Client: Which surface of the target, the Holliday junction branch migration subunit RuvA from a Chloroflexota bacterium, does my 63-residue minibinder cover?

The target: MIAGIRGTLVGQSLDAVLVEVGGVTLRIAVPTSTLARMPAIGEPVRLHTHLHVREDVLSLYGFADAAEREMFDTLLTVSGVGPRVAIGVLSAISVDQLRGAIASGNVQALTAVPGVGKKLAGRLVLELKGKVDAAAIAASTGVAAGGDAELAAALAGLGYTAAEVQEAIRSLPSDPGLTLEERIVLALRHFAG

The starting binder: SSELRRRFERELRELMAEIMKVGGDDEEALDLMVEIVLSAKYFNEETPKKAKEKLEKMLAKYQ

Computed backbone of the complex, before any changes:
């Protein structure tokens, strides 16, 4: 678990940077957007990182800011999305654009990314929409009137899947008079039975 | 750590489903489960354990 690196930029390629830390030189794969933000060779650099571990391979992925690293981690939770696909997504569109596409169900915006077809783009929207909504609700400072976004965020916080949350929401009456608390009770009844 | 939290989340979901089956009209049980759902975004390592203990006490009421 290497969450961040601070060192000297000593090299750079089309898809990676070399950062020297205390006599150790690390190769860190980065999205194109992060490459564009690198300082001159020989200057200090700070990256947010993700250590990817496979059987006989350790790979570091690096990002200019924490939001990119967090979205990279979120992308990896989707079946069929590995580190190379996730880097490709973050190289093609910004974190804000990606969140917007997921929230609005804009599958076509995601299919513009190399290596992301309609199937994978649809899976990205379906699996990540609940996580994006939960993050938006977590940033909220007050109690709002009931709504599907607040309900989805609350249930996602307990580890219900996006599919389970959508199914529970579909089971609820469309009555605008229901409070968030009442919708939670109805969703829990749906899950019970 | 993250494995432990996922385990607690699953246990909470299972306990709430059981309580709903046997105490689904009990206002106290419903209020507790609503509180737990609304607080889930603020969970730390100890909060899921305390929530589990409260649900276990509630379920014992029906046994």
């Amino acid at each position: 678990m290497i969450a961040g690196i601070r060192g000297t930029l000593v090299g750079q390629s089309l898809d990676a940077v070399l950062v020297e830390v205390g006599g150790v030189t690390l190769r860190i794969a980065v999205p194109t957007s992060t490459l564009a933000r690198m300082p001159a060779i020989g200057e200090p650099v700070r990256l947010h990182t993700h250590l990817h571990v496979r059987e006989d391979v350790l790979s570091l992925y690096g990002f200019a800011d924490a939001a990119e690293r967090e979205m990279f981690d979120t992308l990896l939770t989707v079946s069929g999305v590995g580190p190379r696909v996730a880097i490709g997504v973050l190289s093609a569109i910004s974190v804000d654009q990606l969140r917007g596409a997921i929230a609005s169900g804009n599958v076509q915006a995601l299919t513009a990314v190399p290596g992301v077809g309609k199937k994978l783009a649809g899976r990205l929207v379906l699996e990540l929409k609940g996580k994006v909504d939960a993050a938006a609700i977590a940033a909220s400072t007050g109690v709002a009137a009931g709504g599907d976004a607040e309900l989805a965020a609350a249930l996602a916080g307990l580890g219900y899947t996006a599919a389970e949350v959508q199914e529970a929401i579909r089971s609820l009456p469309s009555d605008p008079g229901l409070t968030l608390e009442e919708r939670i009770v109805l969703a829990l009844r749906h899950f019970a039975g | 750590s993250s494995e432990l939290r996922r385990r607690f989340e699953r246990e909470l979901r299972e306990l709430m489903a059981e309580i709903m089956k046997v105490g689904g009209d009990d206002e106290e049980a419903l209020d507790l489960m609503v509180e737990i759902v609304l607080s889930a975004k603020y969970f730390n390592e100890e909060t899921p354990k305390k929530a589990k203990e409260k649900l276990e006490k509630m379920l014992a009421k029906y046994q």

Consultant: A largely nonpolar patch formed by two target helices and a loop, including L158, I184 and L188, against which the binder lays its first two helices. All structures and outcomes here are computed predictions, with no lab measurement behind them. Residues numbered above 63 are the target's; lower ones are the binder's unless I say otherwise.

Client: After E9R and L30M, how well does it bind?

Consultant: Probably less well. R9 keeps the glutamate's contact with L158 and adds a hydrogen bond to the G157 backbone, while M30 meets V185 as leucine does. The pose shifts, but these contacts don't explain the decline.

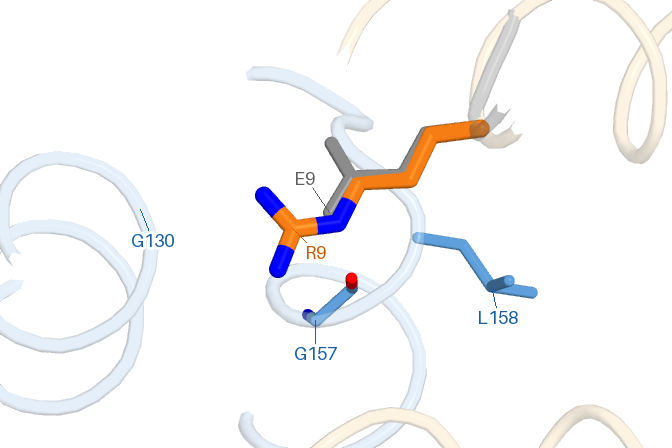
E9R near target G157 and L158, with the old side chain gray, the new orange and target residues blue. Each close-up shows one of several predicted models, with close polar atoms joined by dashes; the text follows the consensus of the predictions, so the two can differ.

Client: Is the E9K, M33H variant going to bind worse?

Consultant: Yes, far worse, by prediction. K9 also bonds to the G157 backbone, and H33 presses on L188, which methionine only grazes. The binder shifts, gaining a D25–R189 salt bridge but separating V37 from L158 and L38 from L180. A polar ring may suit this nonpolar patch poorly.

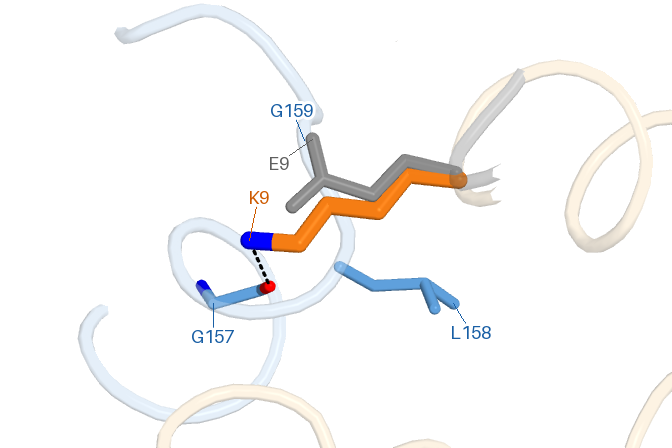
E9K near target G157, L158 and G159.

Client: Which way does affinity move with R13M and A40R?

Consultant: Sharply downward, in the model. M13 still lies against G159 and Y160 but cannot make arginine's hydrogen bond to the L158 backbone. A40 fits against G157 and L158, whereas the long R40 finds no steady partner, and the pose moves.

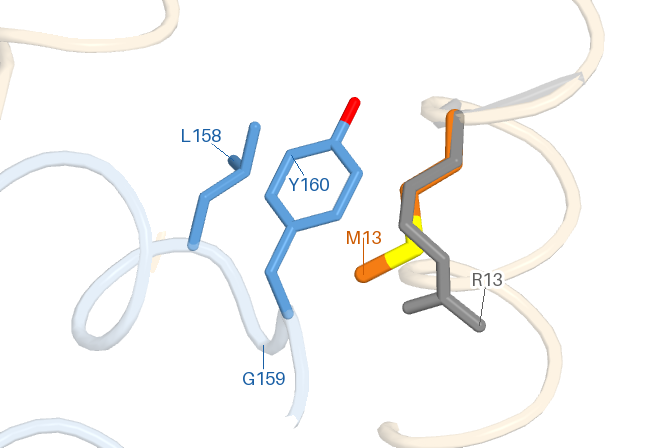
R13M near target L158, G159 and Y160.

Client: How well does it bind after M16P and V34Q?

Consultant: Probably far less well, with no reliable pose. In the parent sequence, the best design so far, M16 covers L188 and V34 meets E181 and I184. Proline likely disrupts helix 1, and glutamine brings a polar group to a nonpolar contact.

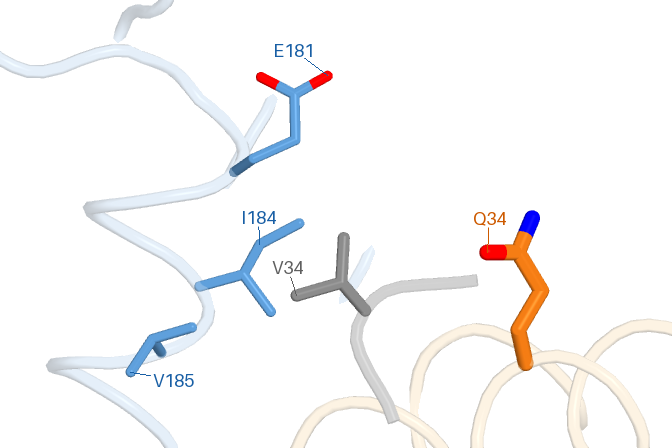
V34Q on the earlier pose, near target E181, I184 and V185.

Client: Will L12I with T47E bind worse?

Consultant: No, it is predicted to bind better, and becomes the parent sequence. I12 rests against L158, which leucine only brushes; I36 also joins L158 as F43 leaves it. Position 47, in helix 3, has no steady target contact either way. A snugger fit around L158 may explain the gain, though neither substitution is isolated.

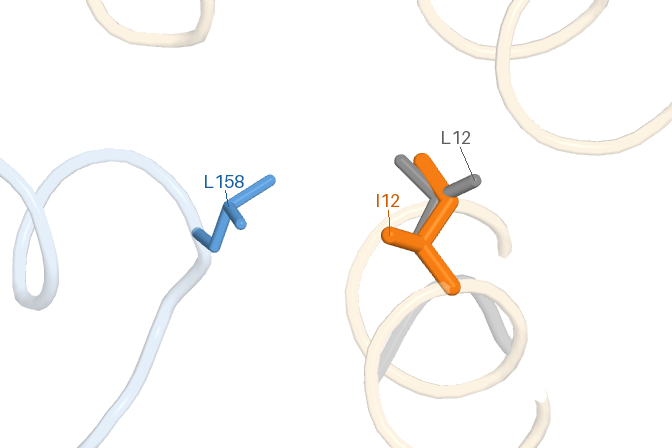
L12I beside target L158.

Client: Where does affinity go with R13Q and L38W?

Consultant: Downward, the model suggests. Q13 keeps the bond to the L158 backbone and the Y160 contact but loses G159. W38 retains L180 and gives up I184, reaching the target's R46 and H48 instead. Tryptophan may be too bulky for leucine's place.

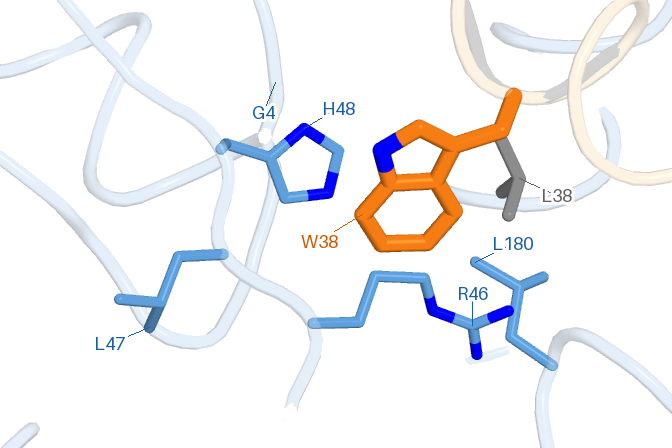
L38W near target R46, H48 and L180.

Client: And how does it bind after M16W and L38W?

Consultant: Probably much less well; no dependable pose emerges. L38W still allows one in the previous round, so I suspect W16, whose rigid ring replaces a flexible methionine against L188.

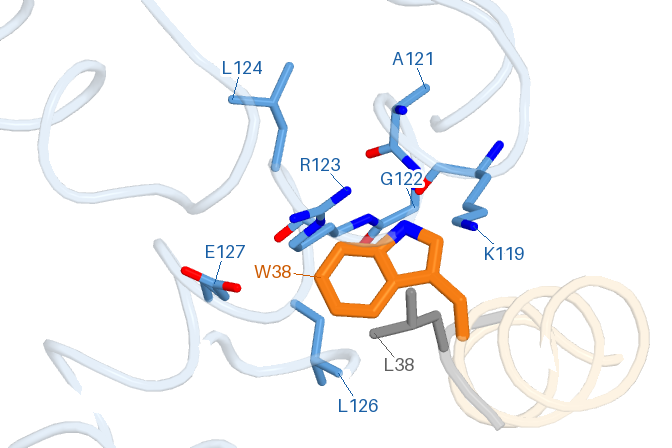
L38W on the earlier pose, with target residues including G122, R123 and L126.

Client: Is the R13Y, I36F variant going to be worse?

Consultant: Yes, predicted binding falls steeply, and the placement is uncertain. In the parent sequence, R13 bonds to the backbone of L158 and I36 touches that same leucine. Two aromatic rings may crowd it.

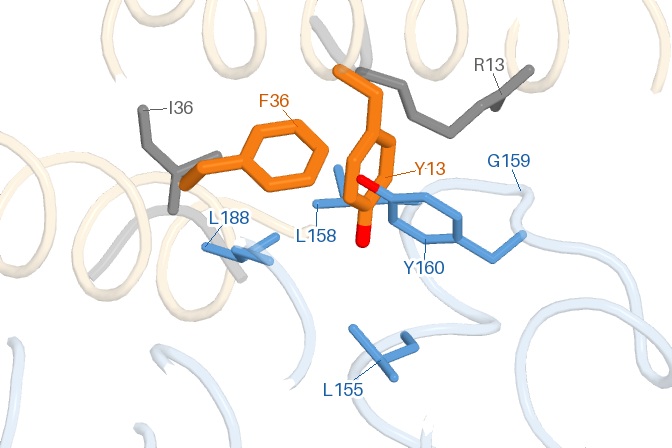
R13Y and I36F on the earlier pose, near target L158, G159 and Y160.

Client: Which direction does affinity take with K21R and K41R?

Consultant: Upward, by prediction, so both join the parent sequence. K21 simply touches A192, whereas R21 hydrogen-bonds to its backbone. K41 has no steady partner, whereas R41 forms a salt bridge with E150 and lies against A153. Arginine's longer reach and extra hydrogen-bond donors plausibly help at both edges of the patch.

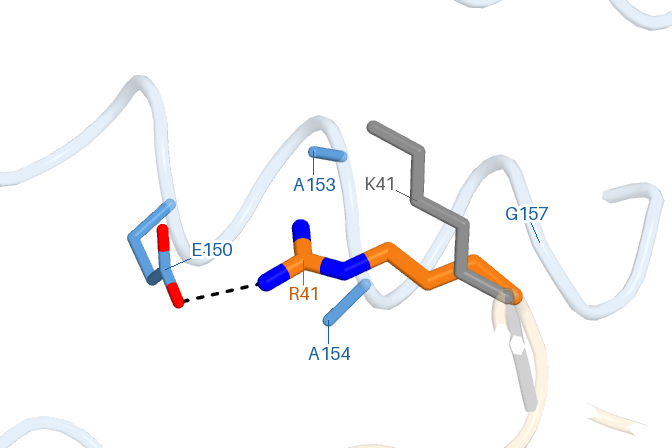
K41R near target E150, A153 and A154.

Client: After I36P and V37N, how well does it bind?

Consultant: Probably far less well, without a trustworthy pose. I36 touches L158, and V37 sits centrally among A154, L158, I184 and L188. Proline would likely distort helix 2, and asparagine would bury an amide among nonpolar side chains.

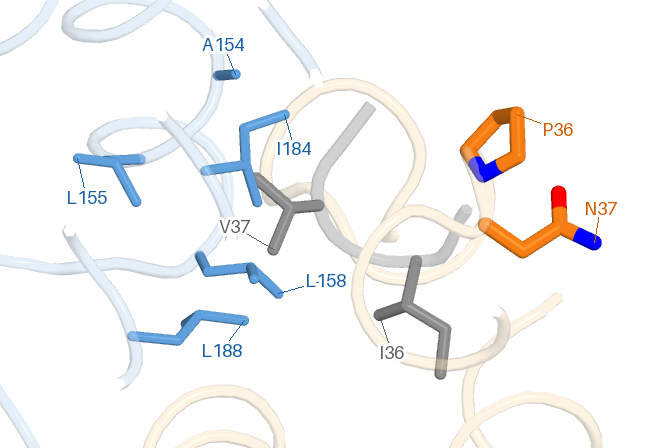
I36P and V37N on the earlier pose, near target A154, L158, I184 and L188.

Client: Do M20K and L30K make it worse?

Consultant: Yes, much worse in the model, which cannot settle on a pose. M20 spans L188, R189 and A192, and L30 covers V185. Lysines would put positive charge into those greasy contacts, close to the positive R189.

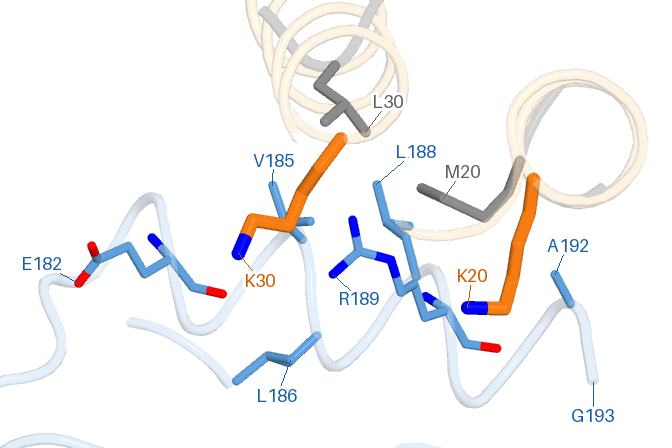
M20K and L30K on the earlier pose, near target V185, L188, R189 and A192.

Client: How does affinity move with M16H and R41E?

Consultant: Steeply downward, as computed. M16 touches both L158 and L188 in the parent sequence, but H16 only skims L188. E41 abandons E150, which would repel it, and pairs with K129. That new salt bridge apparently cannot offset the losses, which include I36's contact with L158.

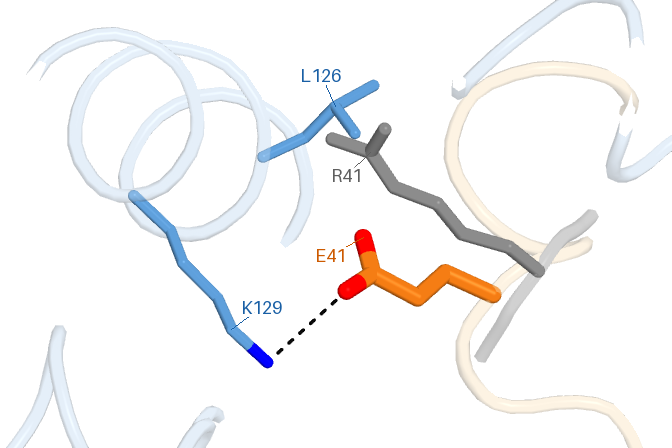
R41E near target L126 and K129.

Client: How well does it bind after R6Y and R41M?

Consultant: Probably less well. Neither residue at position 6 steadily contacts the target. M41 keeps A153 and reaches L126 but has no charge for E150, and both I12 and I36 come off L158. These losses could explain the drop.

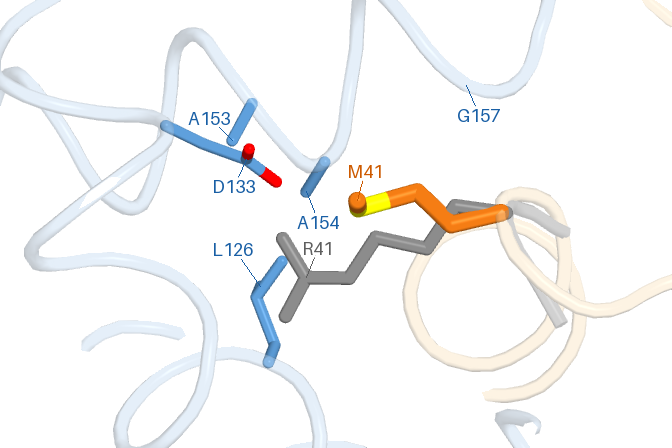
R41M near target L126, A153 and A154.

Client: Will A40S with E45Q bind worse?

Consultant: Yes, that is the prediction. S40 keeps alanine's contacts and adds a hydrogen bond to the A154 backbone, while loop position 45 stays clear of the target. R41 switches from E150 to D133, and Y42 meets K129. The hydroxyl may disturb a close fit.

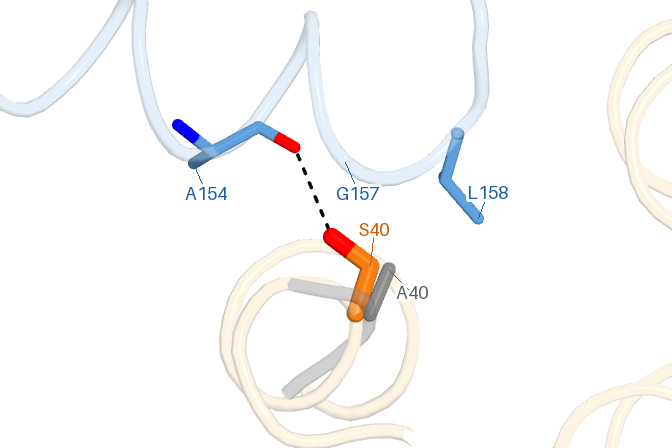
A40S near target A154, G157 and L158.

Client: Which way does affinity go with A17V and A40V?

Consultant: Downward, in the model. The valines keep the alanines' partners: A192 for position 17, G157 and L158 for position 40. R13 gains contact with L158, but I36 loses it and R41 leaves A153, suggesting that added bulk nudges helix 2 away.

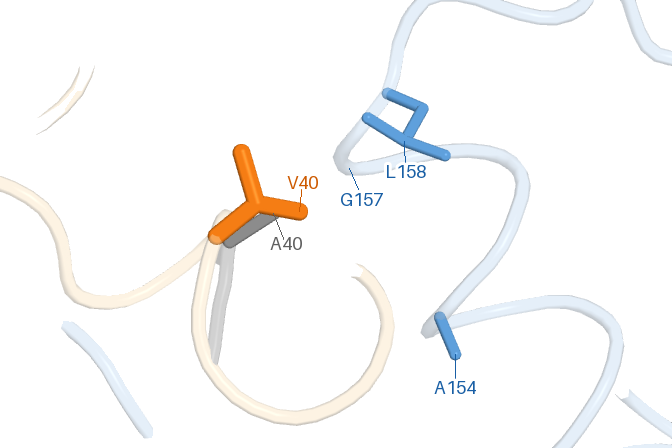
A40V near target A154, G157 and L158.

Client: After R13W and R41H, how well does it bind?

Consultant: Probably far less well. W13 lies along L158, G159 and Y160, but of the two backbone bonds R13 now makes, it keeps L158 and loses G159. H41 bonds to the A153 backbone and touches A154 and G157, without bridging to E150. The arginines' polar links seem to matter more than added ring contact.

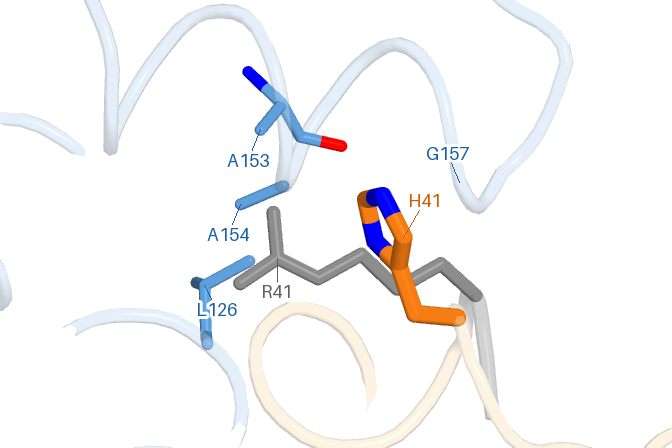
R41H near target A153, A154 and G157.

Client: Is the E9D, V34I variant going to bind worse?

Consultant: No, about equally by prediction, so the parent sequence stays. D9 keeps the negative charge and the L158 contact, and I34 adds V185 to E181 and I184. R13 trades its G159 bond for closer contact with L158. Both substitutions preserve the chemistry, which may be why they are tolerated.

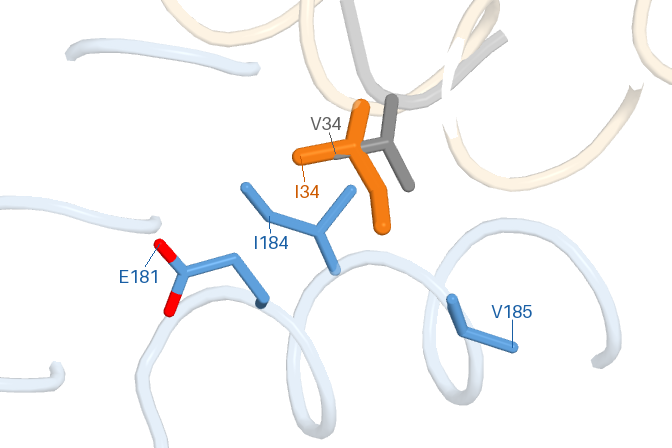
V34I near target E181, I184 and V185.

Client: Where does affinity move with M20W and R41G?

Consultant: Far downward, the model indicates. W20 adds V185 to methionine's partners, but the pose shifts: G24 loses its backbone bond to R189, M33 leaves L188 and V34 leaves I184. G41 has no side chain for E150 or A153 and may also loosen its helix.

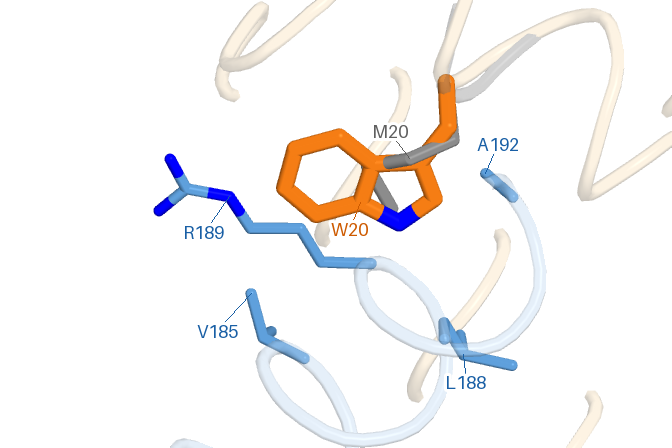
M20W near target V185, L188, R189 and A192.

Client: Which design comes out best overall?

Consultant: The one carrying L12I, K21R, K41R and T47E. It is predicted to bind better than the start, with a confidently modelled interface.

Its sequence: SSELRRRFEREIRELMAEIMRVGGDDEEALDLMVEIVLSARYFNEEEPKKAKEKLEKMLAKYQ

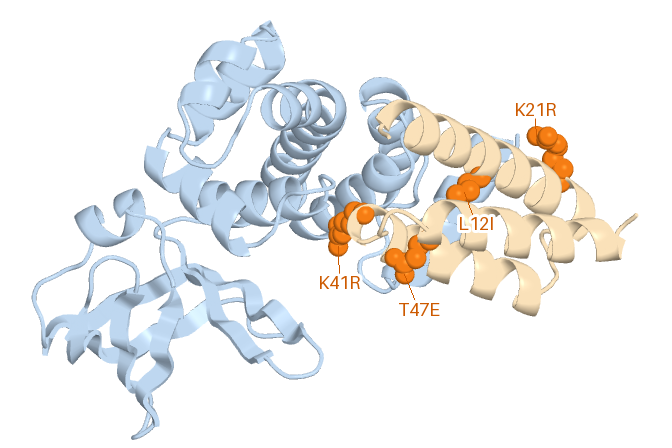
The final complex, with the target pale blue, the binder pale orange and side chains that differ from the start as orange spheres.

Client: So what does this target want from a binder?

Consultant: The predictions favor a nonpolar, non-aromatic center: I12, M16 and I36 around L158, V37 between L158 and L188, and M20 across L188, R189 and A192. L30, valine or isoleucine at 34, and L38 cover the stretch from L180 to V185. Alanine appears to suit the close quarters at 17 and 40.

At the rim, they favor an acidic residue at 9 and arginines at 13, 21 and 41, reaching the L158–G159 backbone, the A192 backbone and E150 respectively. They disfavor helix prolines, polar or charged residues in the center, and large rings replacing fitted side chains. Since substitutions come in pairs, each preference is an inference, and an added contact alone does not promise better predicted binding.